Fitting a helical minibinder to a RusA endonuclease

A protein surface that mixes oily side chains with charged ones poses an awkward problem: a binder has to cover the hydrocarbon without stranding the charges away from water. The site here, on a RusA family crossover junction endodeoxyribonuclease from Clostridioides mangenotii, is such a surface, a helix bearing both kinds of residue with arginines in the loops on either side.

The target sequence: MKVEFTIPGECESKERPRFNKISGTVRTADKTRNFEEVVRLTYGRRHYFDDKPIVLTVNIYSKRPKKPKHIIPTKKDLDNMLKAVQDGLNGVAYKDDRYISDIHTSKRFSDNARIEVTIEDL

The starting binder, a minibinder of 63 residues: NEEEEKEEEFYSKLYLFGVAMYLAAQQLEQWREDPDNEDAREQFIDLMEKAREIFEKLLELLQ

In silico complex, binder last:
Amino acid sequence: MKVEFTIPGECESKERPRFNKISGTVRTADKTRNFEEVVRLTYGRRHYFDDKPIVLTVNIYSKRPKKPKHIIPTKKDLDNMLKAVQDGLNGVAYKDDRYISDIHTSKRFSDNARIEVTIEDL
Amino acid sequence: NEEEEKEEEFYSKLYLFGVAMYLAAQQLEQWREDPDNEDAREQFIDLMEKAREIFEKLLELLQ
């Protein structure tokens, strides 16, 4: 079984610490929570991978800034961005991350910010 | 503070509402192009129901 879908918009990253509202990062936890809801909304009523090993592919496309320093996005760590997608899929596409046997992931610039996801049973 | 949290929640939900409507429009277009596409029809209906639920929460936050 193979499911392919595209999440619209910019990818968030899984935020580690909670900061008070004095710091400019106080809204990051809310942004991550919203992003995970976007992942769930996008997946919708697609196939549920029940109690089986899965291969997860997550290709992340971020908008290029006007003067990029590098050929890839560097503001957010790829592993934290991947974690946000995985957490959004928990309970909707599969029971939890322990069933993921393989992950393929990348981040690139694109004029069309989006996340292309493939879930396939092993 | 509670008023800032309520305002943040409102704009957060407003964003989710916009995404749900955008995704619904995509499914609606696919269904219109192929009326036998039952997956697109089901997804469109589901997204519209979720959008309604979010809209109701937006109204609650305005009170």

On the binder's first helix, S12, L16, V19, Y22 and L23 meet the target's N34, E37, V38, L41, T42 and P8. On its second, Q43 and D46 meet target R45, and K50 lies against target L41. Every structure and change in binding below comes from a computer model's assessment of predicted interfaces, and none is measured. Each design edits the parent sequence, meaning the best one so far.

We begin with E8K+D46F. Binder E8 forms a salt bridge with target R27 but sits near the like charge of D30, while binder D46 rests against target R45. The pair is predicted to strengthen binding greatly, and becomes the parent sequence. K8 has no lasting contact, F46 lies over target G44 and R45, and binder Q43 now reaches target R46. A flat ring plausibly suits the exposed backbone of a glycine, though relief of the repulsion from D30 may also contribute.

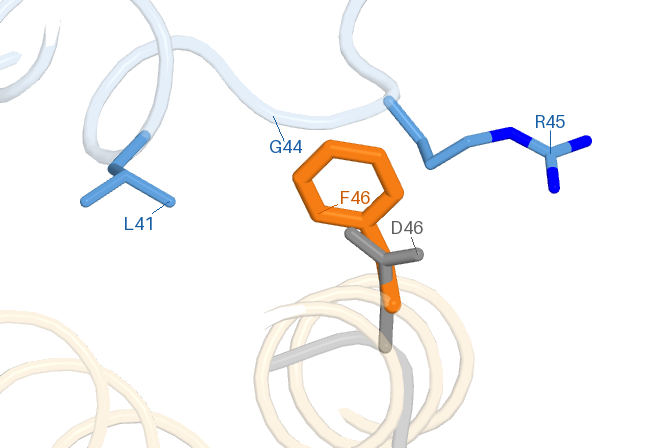
D46F near target L41, G44 and R45, with the old side chain gray, the new one orange and target residues blue. Throughout, dashed lines are the polar contacts of just the one model drawn; the discussion ignores those that don't recur across predictions.

Next comes E5D+L23F+F46N. Binder E5 has no steady partner, L23 nestles among target P8, L41 and T42, and F46 covers target G44 and R45. The modeled complex suggests much looser binding than the parent's. No reliable placement emerges, so there are no new contacts to read. A ring may crowd the leucine's niche, or asparagine may cover too little of the loop.

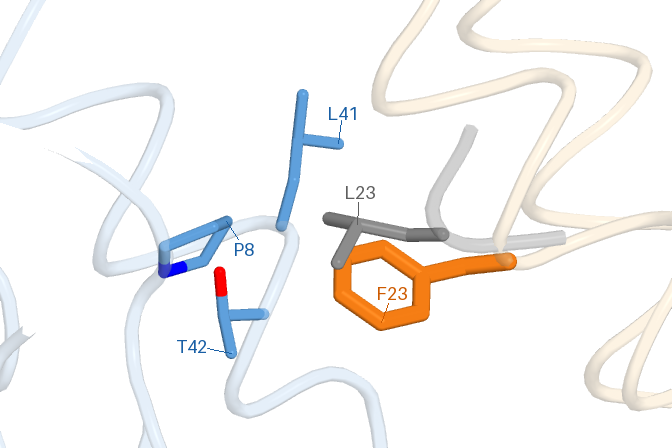
L23F beside target P8, L41 and T42.

In A20S+Q43N+I54F, binder A20 only grazes target L41 and I54 has no regular contact. Binder Q43 hydrogen bonds to the backbone of target Y43 and R45 and leans on G44 and R46. The variant performs on par with the parent in the model and is set aside. F54 reaches target L41 and binder Y15 picks up target N34, while S20 still just grazes L41 and the shorter N43 keeps only the R45 bond. Gains and losses may cancel.

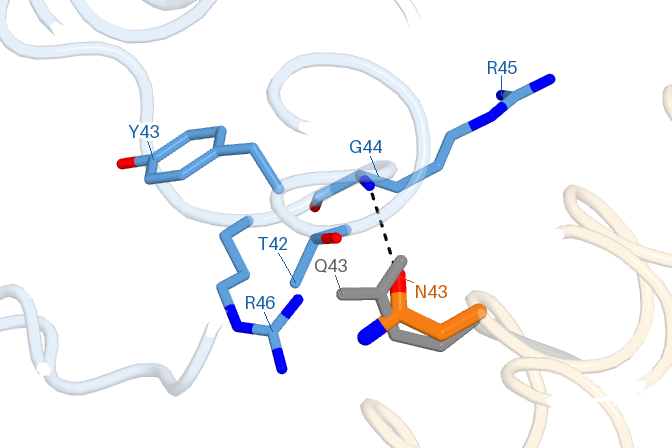
Q43N along the target stretch from T42 to R46.

Q27W+Q43N pairs that shortened amide with an edit at binder Q27, which brushes target R46. This is probably about as good a binder as the parent, which stays. W27 settles against target R46, and N43 touches target R45 and bonds to its backbone. Tryptophan often stacks well with arginine, but the added contact brings no evident net benefit here.

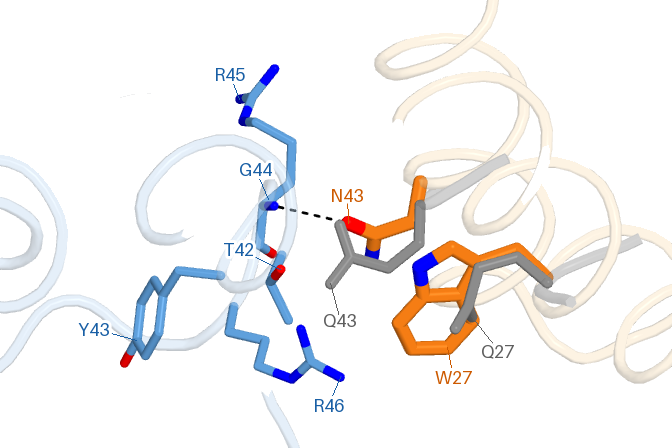
Q43N and Q27W with target residues T42 to R46.

Y15F+Q27W+N37D+L59I alters binder Y15, which rests on target V38, along with Q27 at the edge of target R46 and two residues without steady contacts. Predicted binding is essentially unchanged, and the edits are dropped. F15 still meets V38, suggesting that the hydroxyl is dispensable, and W27 only skims R46 this time. Binder Q43 shifts against target R45, giving up its contacts with Y43, G44 and R46.

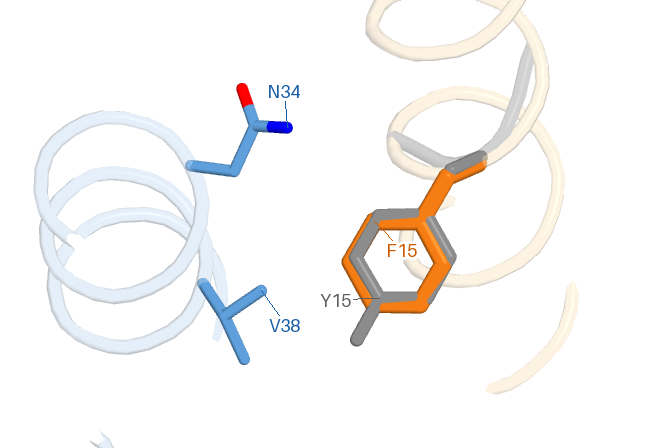
Y15F near target N34 and V38.

Y15L+Q43N replaces the binder's ring on target V38 and its glutamine along the Y43 to R46 backbone. The model suggests that binding loosens sharply relative to the parent. L15 makes no steady contact, and N43 retains just its bond to target R45. Since Q43N was tolerated in other company, losing the ring may be costly in this setting, with nothing gained to offset it.

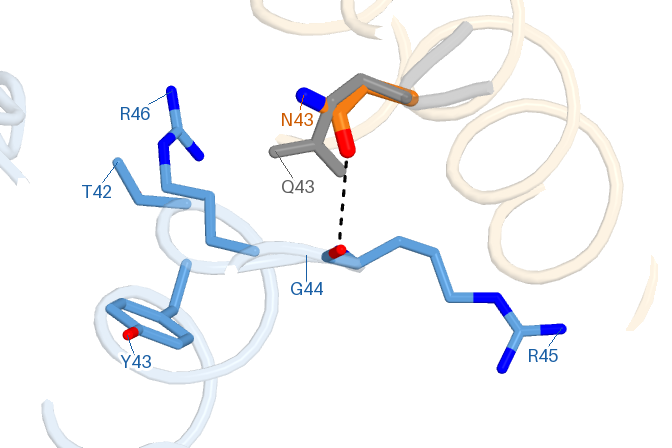
Q43N beside target T42, Y43, G44, R45 and R46.

F46E+K50R changes the binder's phenylalanine over target G44 and R45 and its lysine against target L41. The variant performs far worse than the parent in the prediction. R50 still lies on L41, while E46 touches R45 but leaves G44 uncovered. An acid beside an arginine looks attractive, yet no salt bridge appears, and the lost ring is the likelier cause.

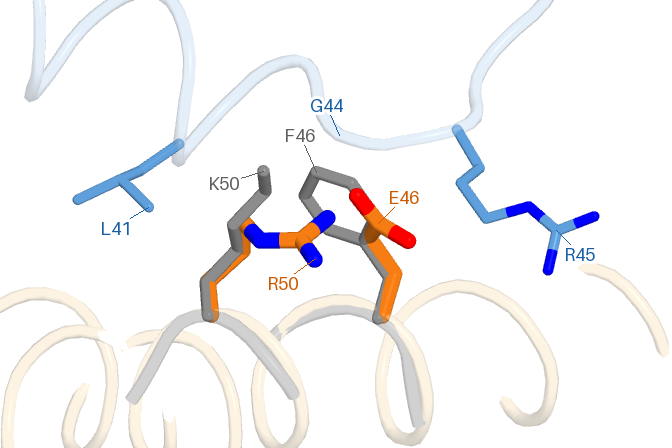
F46E and K50R with target L41, G44 and R45.

L16Q+L23N puts amides in place of two binder leucines, L16 against target E37 and L23 among target P8, L41 and T42. It is probably a far weaker binder than the parent. The model cannot settle on a complex. Burying an amide costs its hydrogen bonds to water, and these positions may offer too little in return.

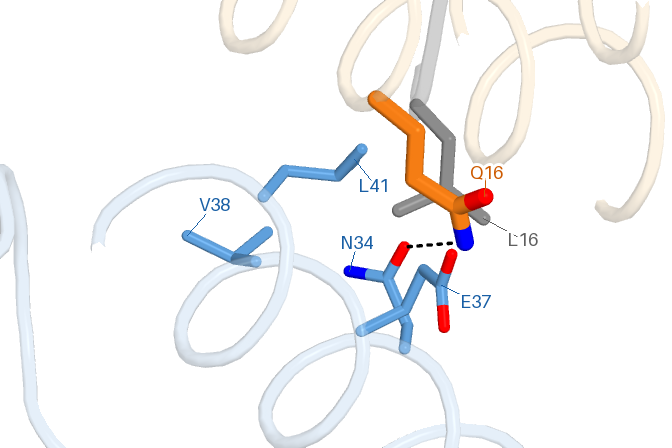
L16Q near target N34, E37, V38 and L41.

In A20K+Y22F+F46R, the old binder residues are A20 at the fringe of target L41, Y22 on target P8 and F46 on target G44 and R45. The edits are predicted to weaken binding severely, and no trustworthy arrangement is found. The two added positive charges may be unwelcome so near the target's arginines, although the lost tyrosine hydroxyl cannot be ruled out.

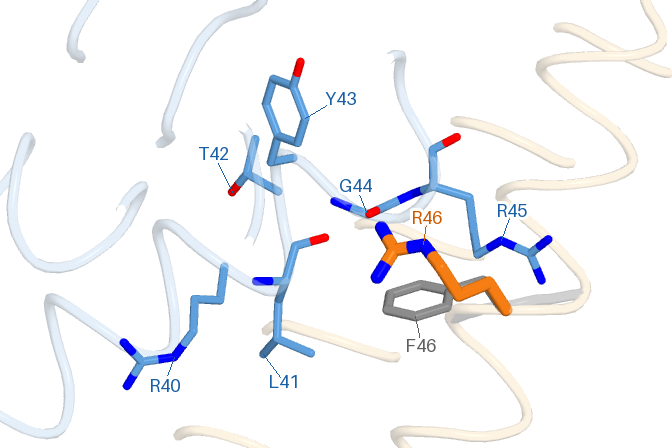
F46R, laid onto the earlier design's pose, with target residues R40 to R45.

Y15L+F46Y edits the binder's rings on target V38 and on target G44 and R45. The modeled complex points to much looser binding than the parent's. L15 again lacks a stable partner, while Y46 keeps the phenylalanine's contacts. The visible loss is at position 15, but the extra hydroxyl at 46 could carry a cost of its own.

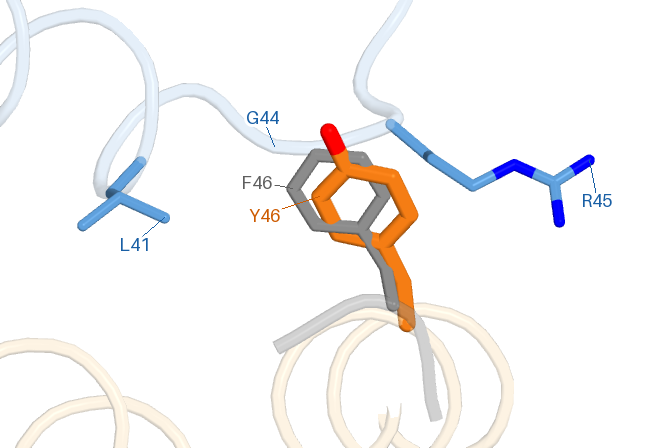
F46Y beside target L41, G44 and R45.

E3R+E7R+L16F reverses two binder charges that have no steady contacts and enlarges L16, which lies against target E37. In the model, the variant does far worse than the parent. The arginines find no partner. F16 spreads across target N34, E37 and V38, but binder S12 loses its hydrogen bond to N34. The ring may displace that bond, and the added positive charge could also hurt.

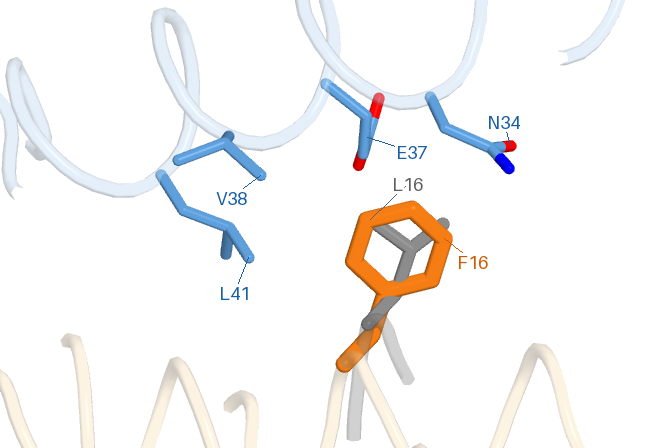
L16F with target N34, E37, V38 and L41.

Y15L+L16Q+V19Y reworks the middle of the binder's first helix, where Y15 and V19 touch target V38 and L16 touches target E37. This is probably a much weaker binder than the parent. Its position on the target is uncertain, so any explanation is tentative: tyrosine may not fit the valine's space, and glutamine removes a hydrophobic neighbor.

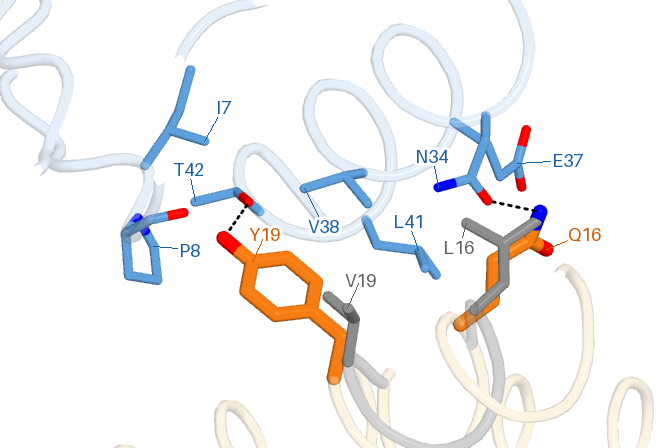
L16Q and V19Y near target P8, N34, E37, V38, L41 and T42.

S12Q+A20F+Q43N changes the binder's serine bonded to target N34, its alanine near target L41 and its glutamine on the Y43 to R46 backbone. Predicted binding falls steeply, with no dependable model of the complex. Both S12Q and A20F enlarge small residues facing the target helix, which may hold the two proteins apart.

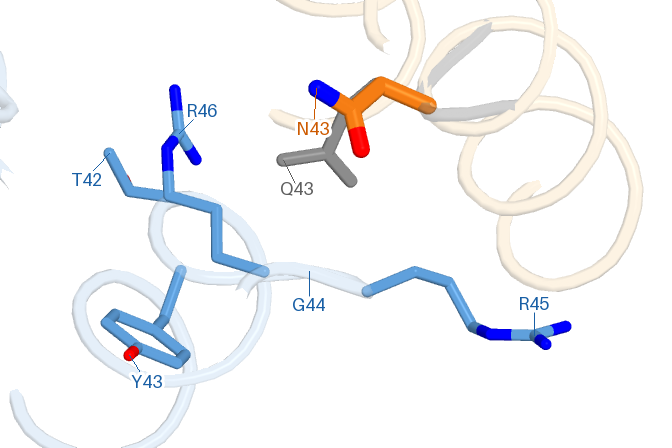
Q43N, laid onto the earlier design's pose, with target residues T42 to R46.

With S12L+V19M+L23Y, the binder residues replaced are S12 on target N34, V19 on target V38 and L23 among target P8, L41 and T42. The model suggests far looser binding than the parent's and offers no convincing docked structure. Leucine cannot make the serine's side-chain hydrogen bond, and all three replacements add bulk to a face that may have little room.

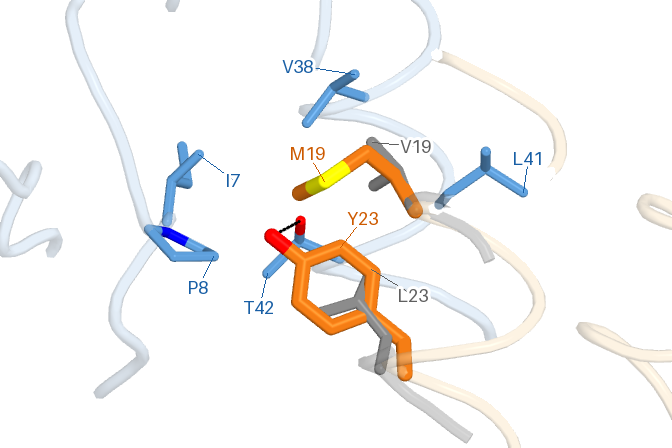
L23Y and V19M with target I7, P8, V38, L41 and T42.

K8R+E42D+K57R preserves the charge at three binder positions, none of which has a steady target contact. The variant performs better than the parent in the prediction and takes its place. R8 forms a salt bridge with target D30, while D42 and R57 remain unengaged. Arginine's long reach and broad charged tip make R8 the likeliest contributor, though it is not tested alone.

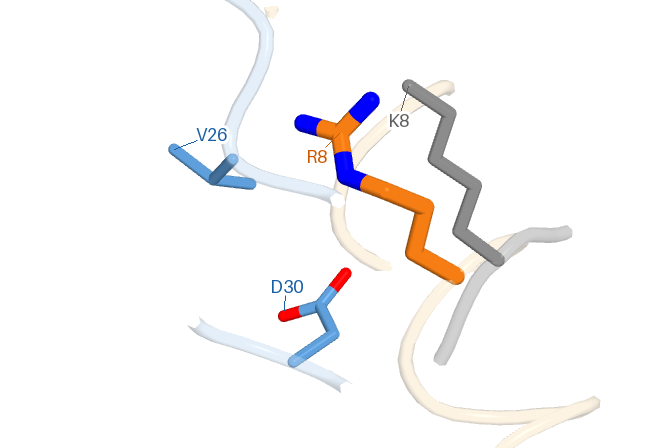
K8R near target V26 and D30.

Y15L+D39L+Q43N+I54F acts on this new parent, in which binder Y15 touches target N34 and V38, Q43 runs along target Y43 to R46, and D39 and I54 have no steady contacts. It is probably the stronger binder, and becomes the parent sequence. L39 lies against target R45 and R46, presumably using their hydrocarbon stems, and F54 reaches target L41. Binder F46 also gains L41, and binder D42 now meets R45. L15 merely brushes target N34, and N43 keeps the R45 backbone bond. Y15L+Q43N fared badly as a pair, so the added contacts on the second helix may compensate for it.

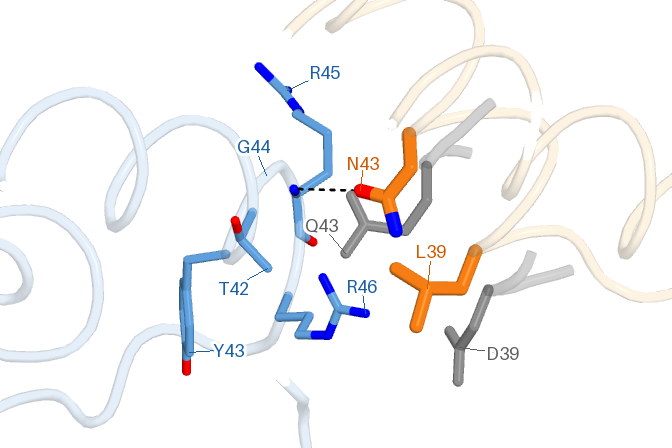
Q43N and D39L with target residues T42 to R46.

L16D+F46Y alters binder L16, against target N34 and E37, and F46, now spanning target L41, G44 and R45. The edits are predicted to weaken binding greatly, leaving no credible placement. Aspartate would face the like charge of E37, a plausible cause, although F46Y has now appeared in two poor designs.

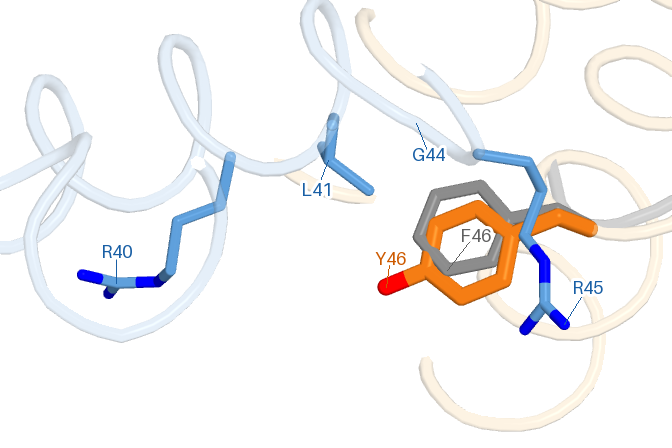
F46Y, laid onto the earlier design's pose, with target R40, L41, G44 and R45.

In E4K+L15F+L16M, binder E4 has no steady partner, L15 brushes target N34, and L16 rests on target N34 and E37. The modeled complex suggests looser binding than the parent's, so the edits are not kept. K4 stays unengaged, F15 sits against N34, and M16 extends across target N34, E37, V38 and L41. The contacts grow, so they do not explain the decline.

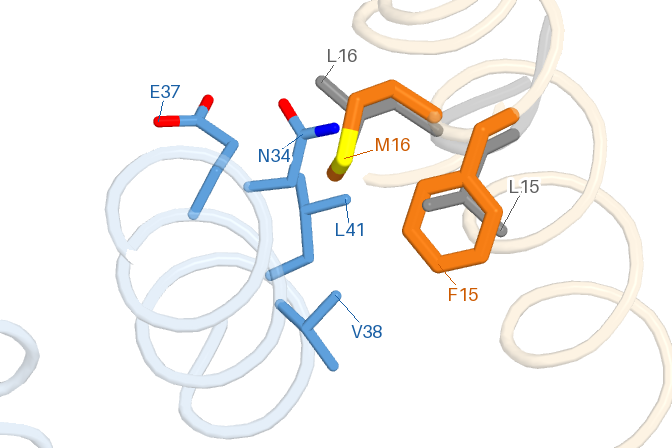
L16M and L15F near target N34, E37, V38 and L41.

The best design overall is therefore the one made by Y15L+D39L+Q43N+I54F. Relative to the start it carries E8R+Y15L+D39L+E42D+Q43N+D46F+I54F+K57R, and it is predicted to bind far better, with a confidently modeled interface.

Its sequence: NEEEEKEREFYSKLLLFGVAMYLAAQQLEQWREDPDNELARDNFIFLMEKAREFFERLLELLQ

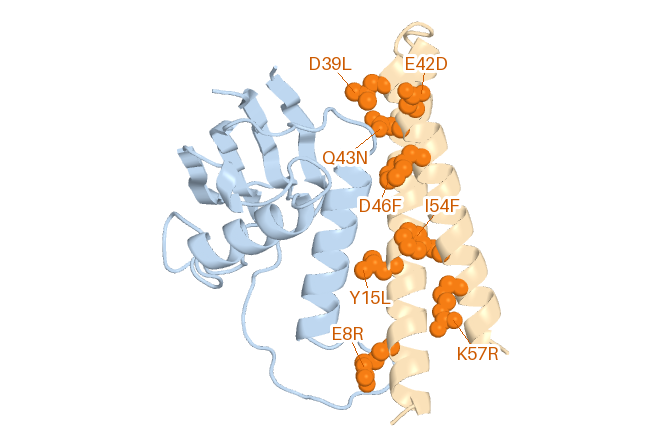
The whole final complex, with the target pale blue, the binder pale orange and side chains that differ from the start as orange spheres.

On the binder's first helix, the predictions favor keeping the original fit: a small hydrogen-bonding S12 at target N34, L16 against target N34 and E37, V19 on target V38, Y22 on target P8, and L23 among target P8, L41 and T42. Every design that made positions 12, 16, 19 or 23 bulkier or more polar did worse, always with other edits present. Binder position 8 appears to suit arginine, which pairs with target D30 despite the nearby R27, and the ring at position 15 can be spared in some settings.

On the second helix, the predictions favor hydrophobic cover. Binder F46 spans target L41, G44 and R45, while L47, F54 and K50 gather around L41, with K50 also forming a salt bridge to target E37. Binder L39 lies along target R45 and R46, and an amide at binder position 43 holds the R45 backbone. They argue against polar or charged replacements for F46, an acid facing target E37, and extra bulk on the first helix merely because it touches more of the target.